The target is ENHANCER OF AG-4 protein 2 (HUA2) from Arabidopsis thaliana.

Target sequence: EAAISRDAFEGMLETLSRTRESIGRATRLAIDCAKYGLASEVVELLIRKLESESHFHRKVDLFFLVDSITQHSHSQKGIAGASYVPTVQAALPRLLGAAAPPGTGASDNRRKCLKVLKLWLERKVFPESLLRRYIDDIRASG

Starting antibody Fv, numbered sequentially along each chain: VH: QVQLVESGGGLVKPGGSLRLSCAASGFTFSDYYMSWIRQAPGKGLEWVSYISSSGSTIYYADSVKGRFTISRDNAKSSLYLQMNSLRAEDTAVYYCARESLTDEYNPWSGYFDYWGQGTLVTVSS VL: DIQMTQSPSSLSASVGDRVTITCQASQDIEDYLNWYQQKPGKAPKLLIYDASNLKTGVPSRFSGSGSGTDFTFTISGLQPEDIATYYCQQYDNLPLTFGGGTKVEIK

Backbone model:
């Protein structure tokens, strides 16, 4: 059951696209993985996919999936799947470093990631001081 | 055919409250993000708030945050806006609007393909 | 907040004229820009999404162009039924913001 859920999620990542349907389906699989205690494994897989991804637009697709998982986890307080908020929080340096790298080729990536961080700030998904620090870091790297 | 019908507007004194309703028909209401957008007399459009299809994600414009509460009842195909601590600058026609289902995922709102006819809220002493 | 500056605030033109309205964003919004038409006494109606895409059923005399910060809306042959106020609206970032509107009248 756990291995089947993880394999299904990993397979979904190979065909992930920036559509509501694709990201929604991958999000549901990630929530299922958390039911088996695999939230840390899912986040590590996302980090590795982001770090190995050579196409900047694909990095945005993957980071938008991180956003979808995070927002669902945030809205499900006290329910299975809530474990992604603290897990993503701990992984933010690696996630953002991969999704929003410095350099002229990734200016769109940095802008889209900044928009997500600002949204998380407004929704109080993560501590304000932490989010403001990451926002400042990304702005300075341009 | 898509229909959105707002109600609940009226005259209220500053500091008062009103609850707006929007009755939806002609589409699967529970699939759509919904917004409230207002227009002061003779003025332009101002986005007020939106709510996700499940009701789990909500945003407010800073001008109304803490005073207005958006909600939905998917079983009744209805959207609501509870407006408390009303001020003169809240005077406007309030529109209920449906966000278009775009193919593209966006963490923030898209665009509004259907609007109701609006309901007038007047805040005056 | 992203400010949307629309020009002109009003204009008068004759039937058949080419009408051009501009919209400037206070920061780069790529193509996350929409155009709405609001006829007197009516709710707004979406005409163009993502800067240049005509919504199904909208007449081809309406068009949009631009990206980044500068956007243009054009009516290639103004008709009497086009009397309305036109609004641009960005959705690149929250809060969602609209331009101030352009009132189009027939001479």
């Amino acid at each position: 059951e756990a291995a089947i859920s993880r394999d299904a999620f990993e397979g979904m990542l190979e065909t992930l696209s920036r559509t509501r349907e694709s990201i929604g389906r991958a999000t549901r699989l990630a929530i299922d993985c958390a039911k088996y205690g695999l939230a840390s494994e899912v986040v590590e897989l996302l980090i590795r996919k982001l770090e190995s991804e050579s196409h900047f637009h694909r990095k945005v697709d993957l980071f938008f999936l991180v956003d979808s998982i995070t927002q669902h986890s945030h809205s499900q307080k006290g329910i299975a799947g809530a474990s992604y908020v603290p897990t993503v929080q701990a992984a933010l340096p690696r996630l953002l470093g991969a999704a929003a790298p410095p350099g002229t080729g990734a200016s769109d990536n940095r802008r889209k990631c900044l928009k997500v961080l600002k949204l998380w700030l407004e929704r109080k998904v993560f501590p304000e001081s932490l989010l403001r620090r990451y926002i400042d870091d990304i702005r300075a790297s341009g | 055919q898509v229909q959105l019908v707002e109600s609940g507007g009226g005259l209220v004194k500053p500091g008062g409250s009103l609850r707006l309703s929007c009755a939806a028909s002609g589409f699967t209401f529970s699939d759509y993000y919904m917004s409230w957008i207002r227009q002061a007399p003779g003025k332009g459009l101002e986005w007020v708030s939106y709510i996700s299809s499940s009701g789990s994600t909500i945003y407010y414009a800073d001008s109304v945050k803490g005073r207005f509460t958006i909600s939905r009842d998917n079983a009744k195909s209805s959207l609501y806006l509870q407006m408390n601590s009303l001020r003169a600058e809240d005077t406007a026609v309030y529109y209920c609007a449906r966000e278009s289902l775009t193919d593209e995922y966006n963490p923030w709102s898209g665009y509004f393909d259907y609007w109701g006819q609006g309901t007038l809220v007047t805040v005056s002493s | 907040d992203i400010q949307m500056t629309q020009s002109p605030s009003s204009l008068s033109a004759s039937v058949g004229d080419r009408v051009t309205i501009t919209c400037q964003a206070s920061q780069d919004i790529e193509d996350y820009l929409n155009w709405y038409q609001q006829k007197p006494g009516k709710a707004p109606k979406l005409l163009i999404y993502d800067a240049s895409n005509l919504k199904t059923g909208v007449p081809s005399r309406f068009s949009g162009s631009g990206s980044g910060t500068d956007f243009t809306f054009t009516i290639s042959g103004l008709q009497p039924e086009d009397i309305a106020t036109y609004y641009c609206q960005q959705y690149d970032n929250l809060p969602l913001t609209f331009g101030g509107g352009t009132k189009v009248e027939i001479k």

Every structure and binding outcome here is a prediction, and nothing has been measured.

Round 1 changes heavy-chain Ser56 to Leu, Asp103 to Asn, Tyr105 to Lys and Trp108 to Ile. The variant underperforms in silico. In the parent sequence, Tyr105 nestles against target Ile23 and Phe64 and hydrogen-bonds to Asp67, while Trp108 lies against target Lys115. Losing both rings may be why the variant has no reliable pose.

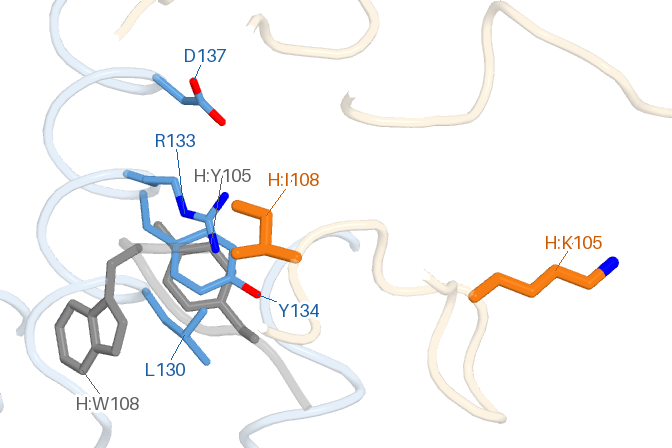
Heavy-chain Tyr105 to Lys and Trp108 to Ile near target Arg133 and Tyr134, with the parent overlaid on the new pose (old side chains gray, new orange, target blue). Each close-up shows one of several predicted models, with close polar atoms joined by dashes; the text counts only contacts that most of the models share.

Round 2 pairs heavy-chain Asn106 to Ala with light-chain Glu30 to Ser and Asp31 to Asn, giving a poorer predicted binder. Of the three original residues, only Glu30 has steady contacts, including salt bridges to target Arg111 and Lys112. Serine cannot replace those, and the antibody's placement becomes uncertain.

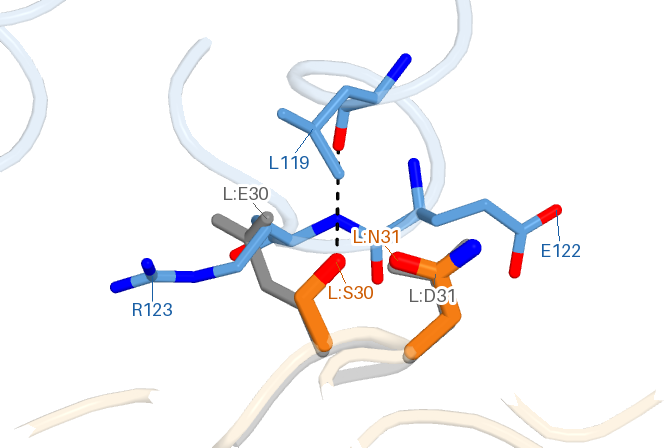
Light-chain Glu30 to Ser and Asp31 to Asn, overlaid in the new pose near target Leu119, Glu122 and Arg123.

Round 3 tries light-chain Glu30 to Ser, Asp31 to Asn and Leu96 to Tyr. This is expected to reduce affinity. Leu96 has no steady contact to lose, so the missing Glu30 charge may again explain an unresolved pose.

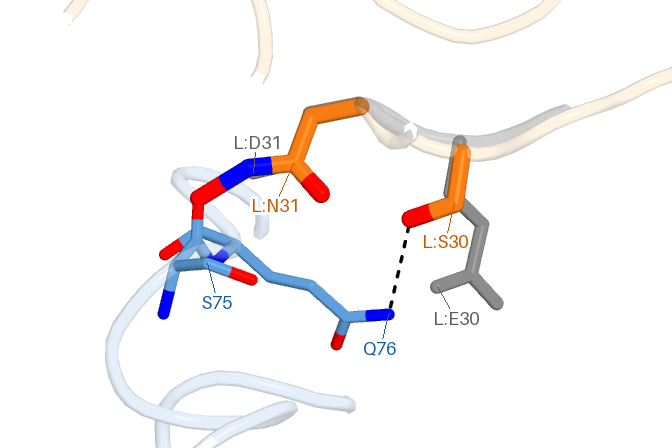
Light-chain Glu30 to Ser and Asp31 to Asn, overlaid in the new pose near target Ser75 and Gln76.

In round 4, heavy-chain Ser109 to Glu joins light-chain Glu30 to Ser and Asp31 to Asn. It also underperforms in silico. Ser109 makes no lasting contact, and with an acid there the variant still finds no convincing fit.

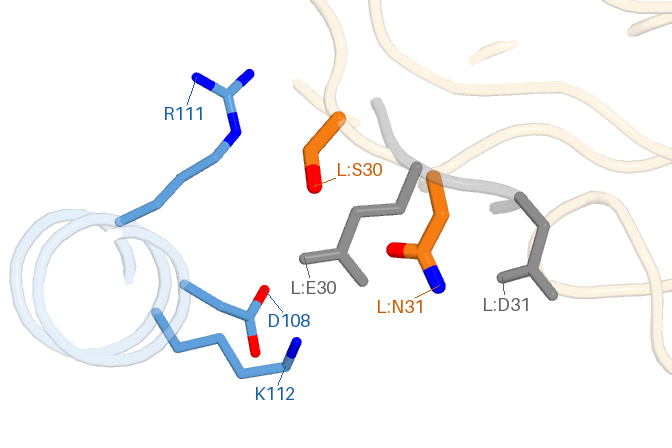
Light-chain Glu30 to Ser and Asp31 to Asn beside target Asp108, Arg111 and Lys112.

Round 5 combines heavy-chain Asn106 to Ser with light-chain Glu30 to Ser and Asp31 to Asn. The result is a poorer predicted binder, so the starting design remains the parent sequence. The pose is again uncertain. Suspicion falls on the shared light-chain pair, though it has not been tested alone.

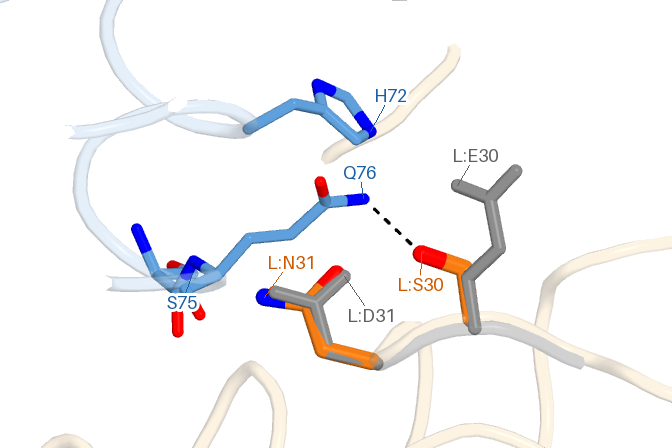
Light-chain Glu30 to Ser and Asp31 to Asn, overlaid in the new pose near target His72, Ser75 and Gln76.

Round 6 changes heavy-chain Asp103 to Val, plus light-chain Glu30 to Ser, Asp31 to Asn, Asn93 to Asp and Leu94 to Arg. This set outperforms in silico, and all five mutations carry forward. Val103 keeps the backbone hydrogen bond to target Arg20, while Asp93 and Arg94 only graze target Lys115 and Glu122, respectively. Their complementary charges may help, but the contacts do not clearly explain the gain. The Glu30 salt bridges are evidently dispensable in this combination.

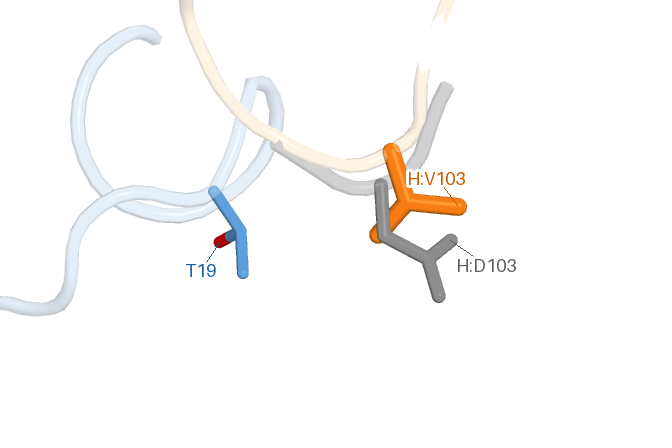
Heavy-chain Asp103 to Val beside target Thr19.

Round 7 brings heavy-chain Tyr105 to Gln, with light-chain Tyr32 to Glu and Asp92 to Trp. It is a far poorer predicted binder. Gone are the well-packed Tyr105 ring and the Asp92 charge that paired with target Arg111 and Lys115. Either loss could account for the lack of a dependable pose.

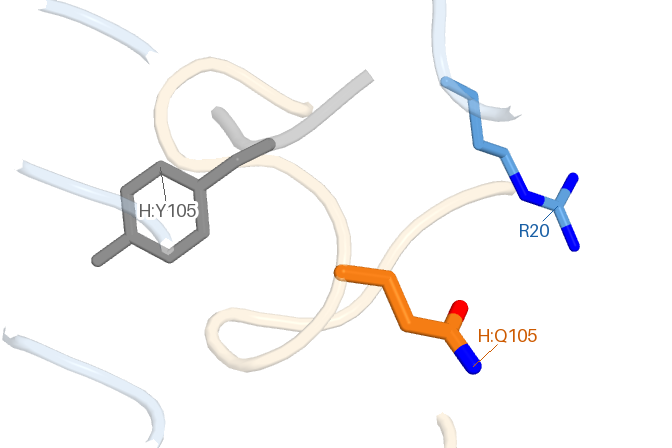
Heavy-chain Tyr105 to Gln, overlaid in the new pose near target Arg20.

Round 8 mutates heavy-chain Thr57 to Trp, Thr102 to Gln and Tyr105 to His, plus light-chain Tyr32 to Glu and Asp92 to Glu. Predicted affinity is about unchanged, and the parent sequence stays. The antibody shifts, with His105 meeting target Gln71 and Ser75 instead of the Phe64 patch. Salt bridges from heavy-chain 104 and light-chain 92 disappear. New ones may compensate, linking Glu32 to target Lys112 and Lys115, and heavy-chain Asp31 to target Arg20.

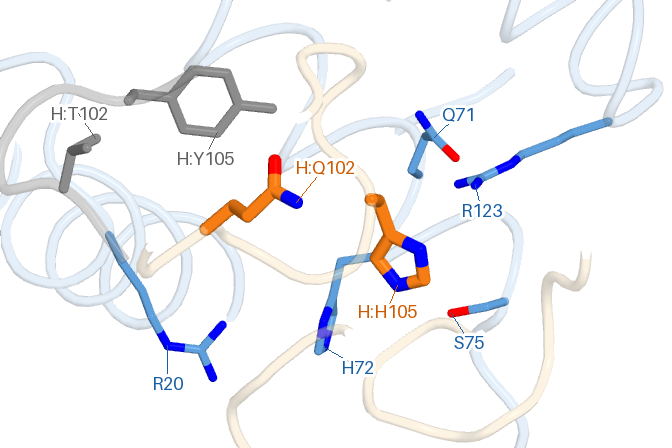
Heavy-chain Tyr105 to His and Thr102 to Gln, overlaid in the new pose near target Arg20, Gln71 and Ser75.

Round 9 changes heavy-chain Ser56 to Glu, Thr57 to Tyr and Val103 to Arg, along with light-chain Ser30 to Asp and Asp93 to Tyr. The set is expected to enhance affinity greatly and becomes the parent sequence. Tyr57 keeps threonine's contact with target Arg123, and its longer side chain also hydrogen-bonds to target His74. Asp30 restores a salt bridge to target Lys112, Tyr93 rests against target Lys118, and Arg103 preserves the backbone bond. No single mutation can be credited.

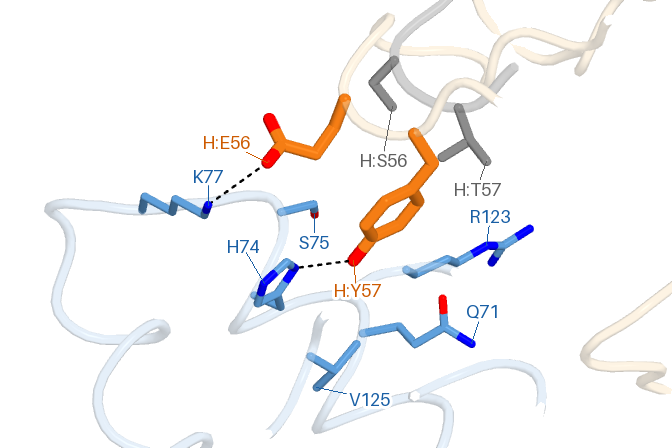
Heavy-chain Thr57 to Tyr and Ser56 to Glu near target His74, Ser75 and Arg123.

In round 10, heavy-chain Tyr105 to Glu and Asn106 to Tyr accompany light-chain Asp92 to Tyr. The variant underperforms badly in silico, with no trustworthy pose. Glutamate probably suits neither the greasy target Phe64 nor the acidic Asp67 that Tyr105 engages, and Tyr92 cannot keep the salt bridge to target Lys115.

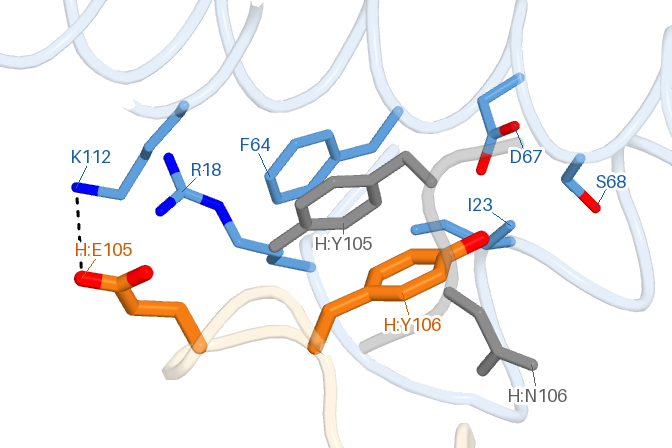
Heavy-chain Tyr105 to Glu and Asn106 to Tyr, overlaid in the new pose near target Ile23, Phe64 and Asp67.

Round 11 tests heavy-chain Tyr57 to Asp and Trp108 to Asp, which together are expected to reduce affinity. Position 57 loses its hold on target His74 and Arg123. Position 108 leaves target Phe64, Lys115 and Val116 for Leu119 and a salt bridge to Arg123, apparently too little to repay the lost aromatic packing.

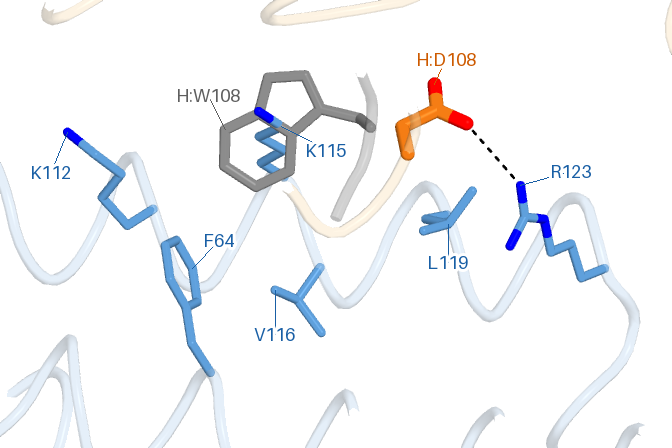
Heavy-chain Trp108 to Asp among target Phe64, Lys115, Leu119 and Arg123.

Round 12 changes heavy-chain Ser35 to His and Glu56 to Ser, with light-chain Tyr93 to Asp and Leu96 to Phe. It is a better predicted binder and the new parent sequence. The restored Ser56 sits against target Ser75, which glutamate only brushed, and Asp93 turns packing against target Lys118 into a salt bridge. His35 and Phe96 make no steady target contact, so any contribution is probably indirect.

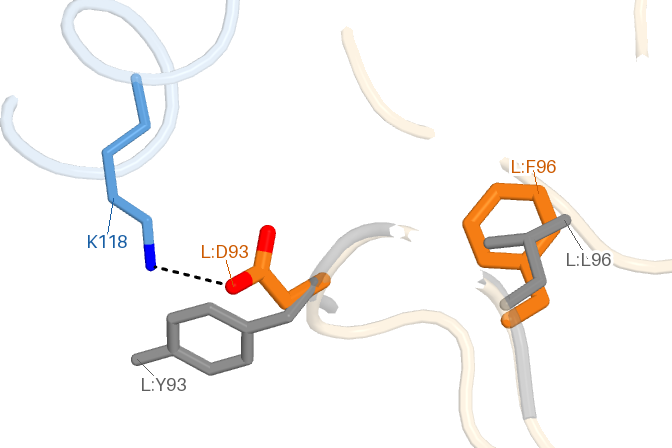
Light-chain Tyr93 to Asp and Leu96 to Phe, with target Lys118.

Round 13, heavy-chain Arg103 to Asn and Glu104 to Tyr, underperforms in silico. Asn103 retains the backbone bond to target Arg20 but drops the contact with Thr19. Tyr104 lies against target Arg18 and Thr19 without glutamate's salt bridge to Arg18, which suggests that charge matters here.

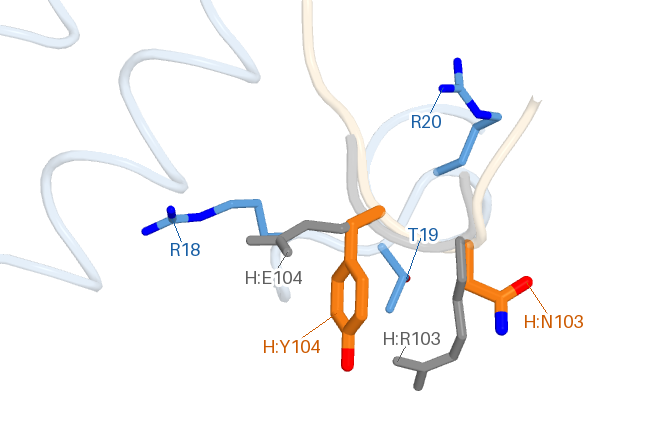
Heavy-chain Glu104 to Tyr and Arg103 to Asn beside target Arg18, Thr19 and Arg20.

Round 14 changes heavy-chain Asp31 to Tyr and Ser109 to Ala. It performs about the same in silico and is not kept. Neither position steadily contacts the target before or after, consistent with the flat result.

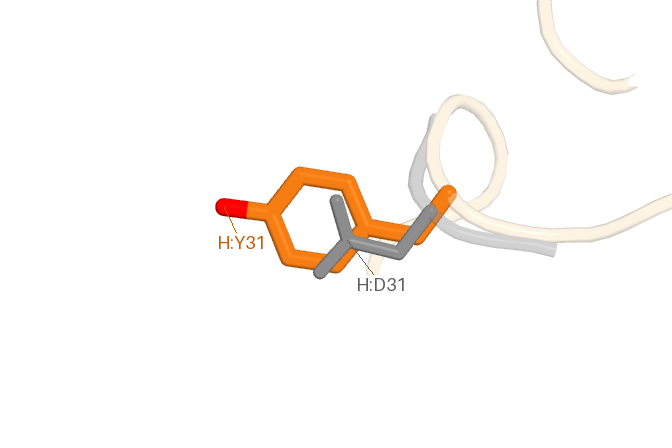
Heavy-chain Asp31 to Tyr, with no target residue near enough to draw.

The best design comes from round 12 and is a far better predicted binder than the start. It carries heavy-chain His35, Tyr57 and Arg103, and light-chain Asp30, Asn31, Asp93, Arg94 and Phe96.

Final sequence: VH: QVQLVESGGGLVKPGGSLRLSCAASGFTFSDYYMHWIRQAPGKGLEWVSYISSSGSYIYYADSVKGRFTISRDNAKSSLYLQMNSLRAEDTAVYYCARESLTREYNPWSGYFDYWGQGTLVTVSS VL: DIQMTQSPSSLSASVGDRVTITCQASQDIDNYLNWYQQKPGKAPKLLIYDASNLKTGVPSRFSGSGSGTDFTFTISGLQPEDIATYYCQQYDDRPFTFGGGTKVEIK

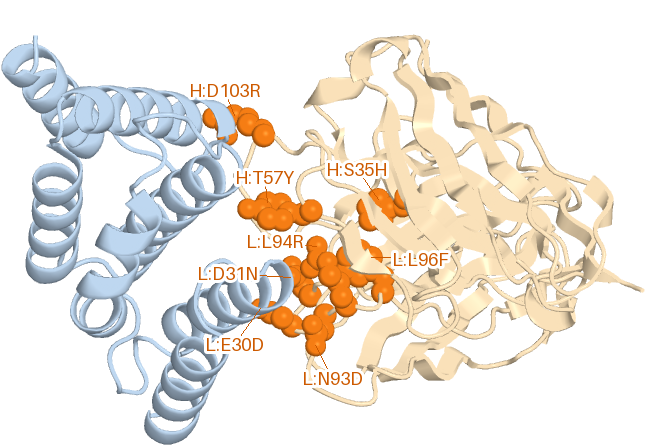
The final complex, with the target pale blue, the antibody pale orange and side chains that differ from the start as orange spheres.

The predictions favor aromatic residues on the heavy chain: Tyr105 against target Ile23, Phe64 and Asp67, Trp108 against target Phe64 and Lys115, and Tyr57 spanning target His74 and Arg123. Heavy-chain 103 holds target Arg20 through its backbone and accepts varied side chains, while an acid at heavy-chain 104 complements target Arg18.

On the light chain, they favor matched charges: acids at 30, 92 and 93 facing target Arg111, Lys115 and Lys118, and Arg94 facing target Glu122. They disfavor combinations that trade the heavy-chain rings for charged residues, or the acids at light-chain 92 and heavy-chain 104 for aromatics. Because mutations always arrive in groups, each of these preferences is an inference.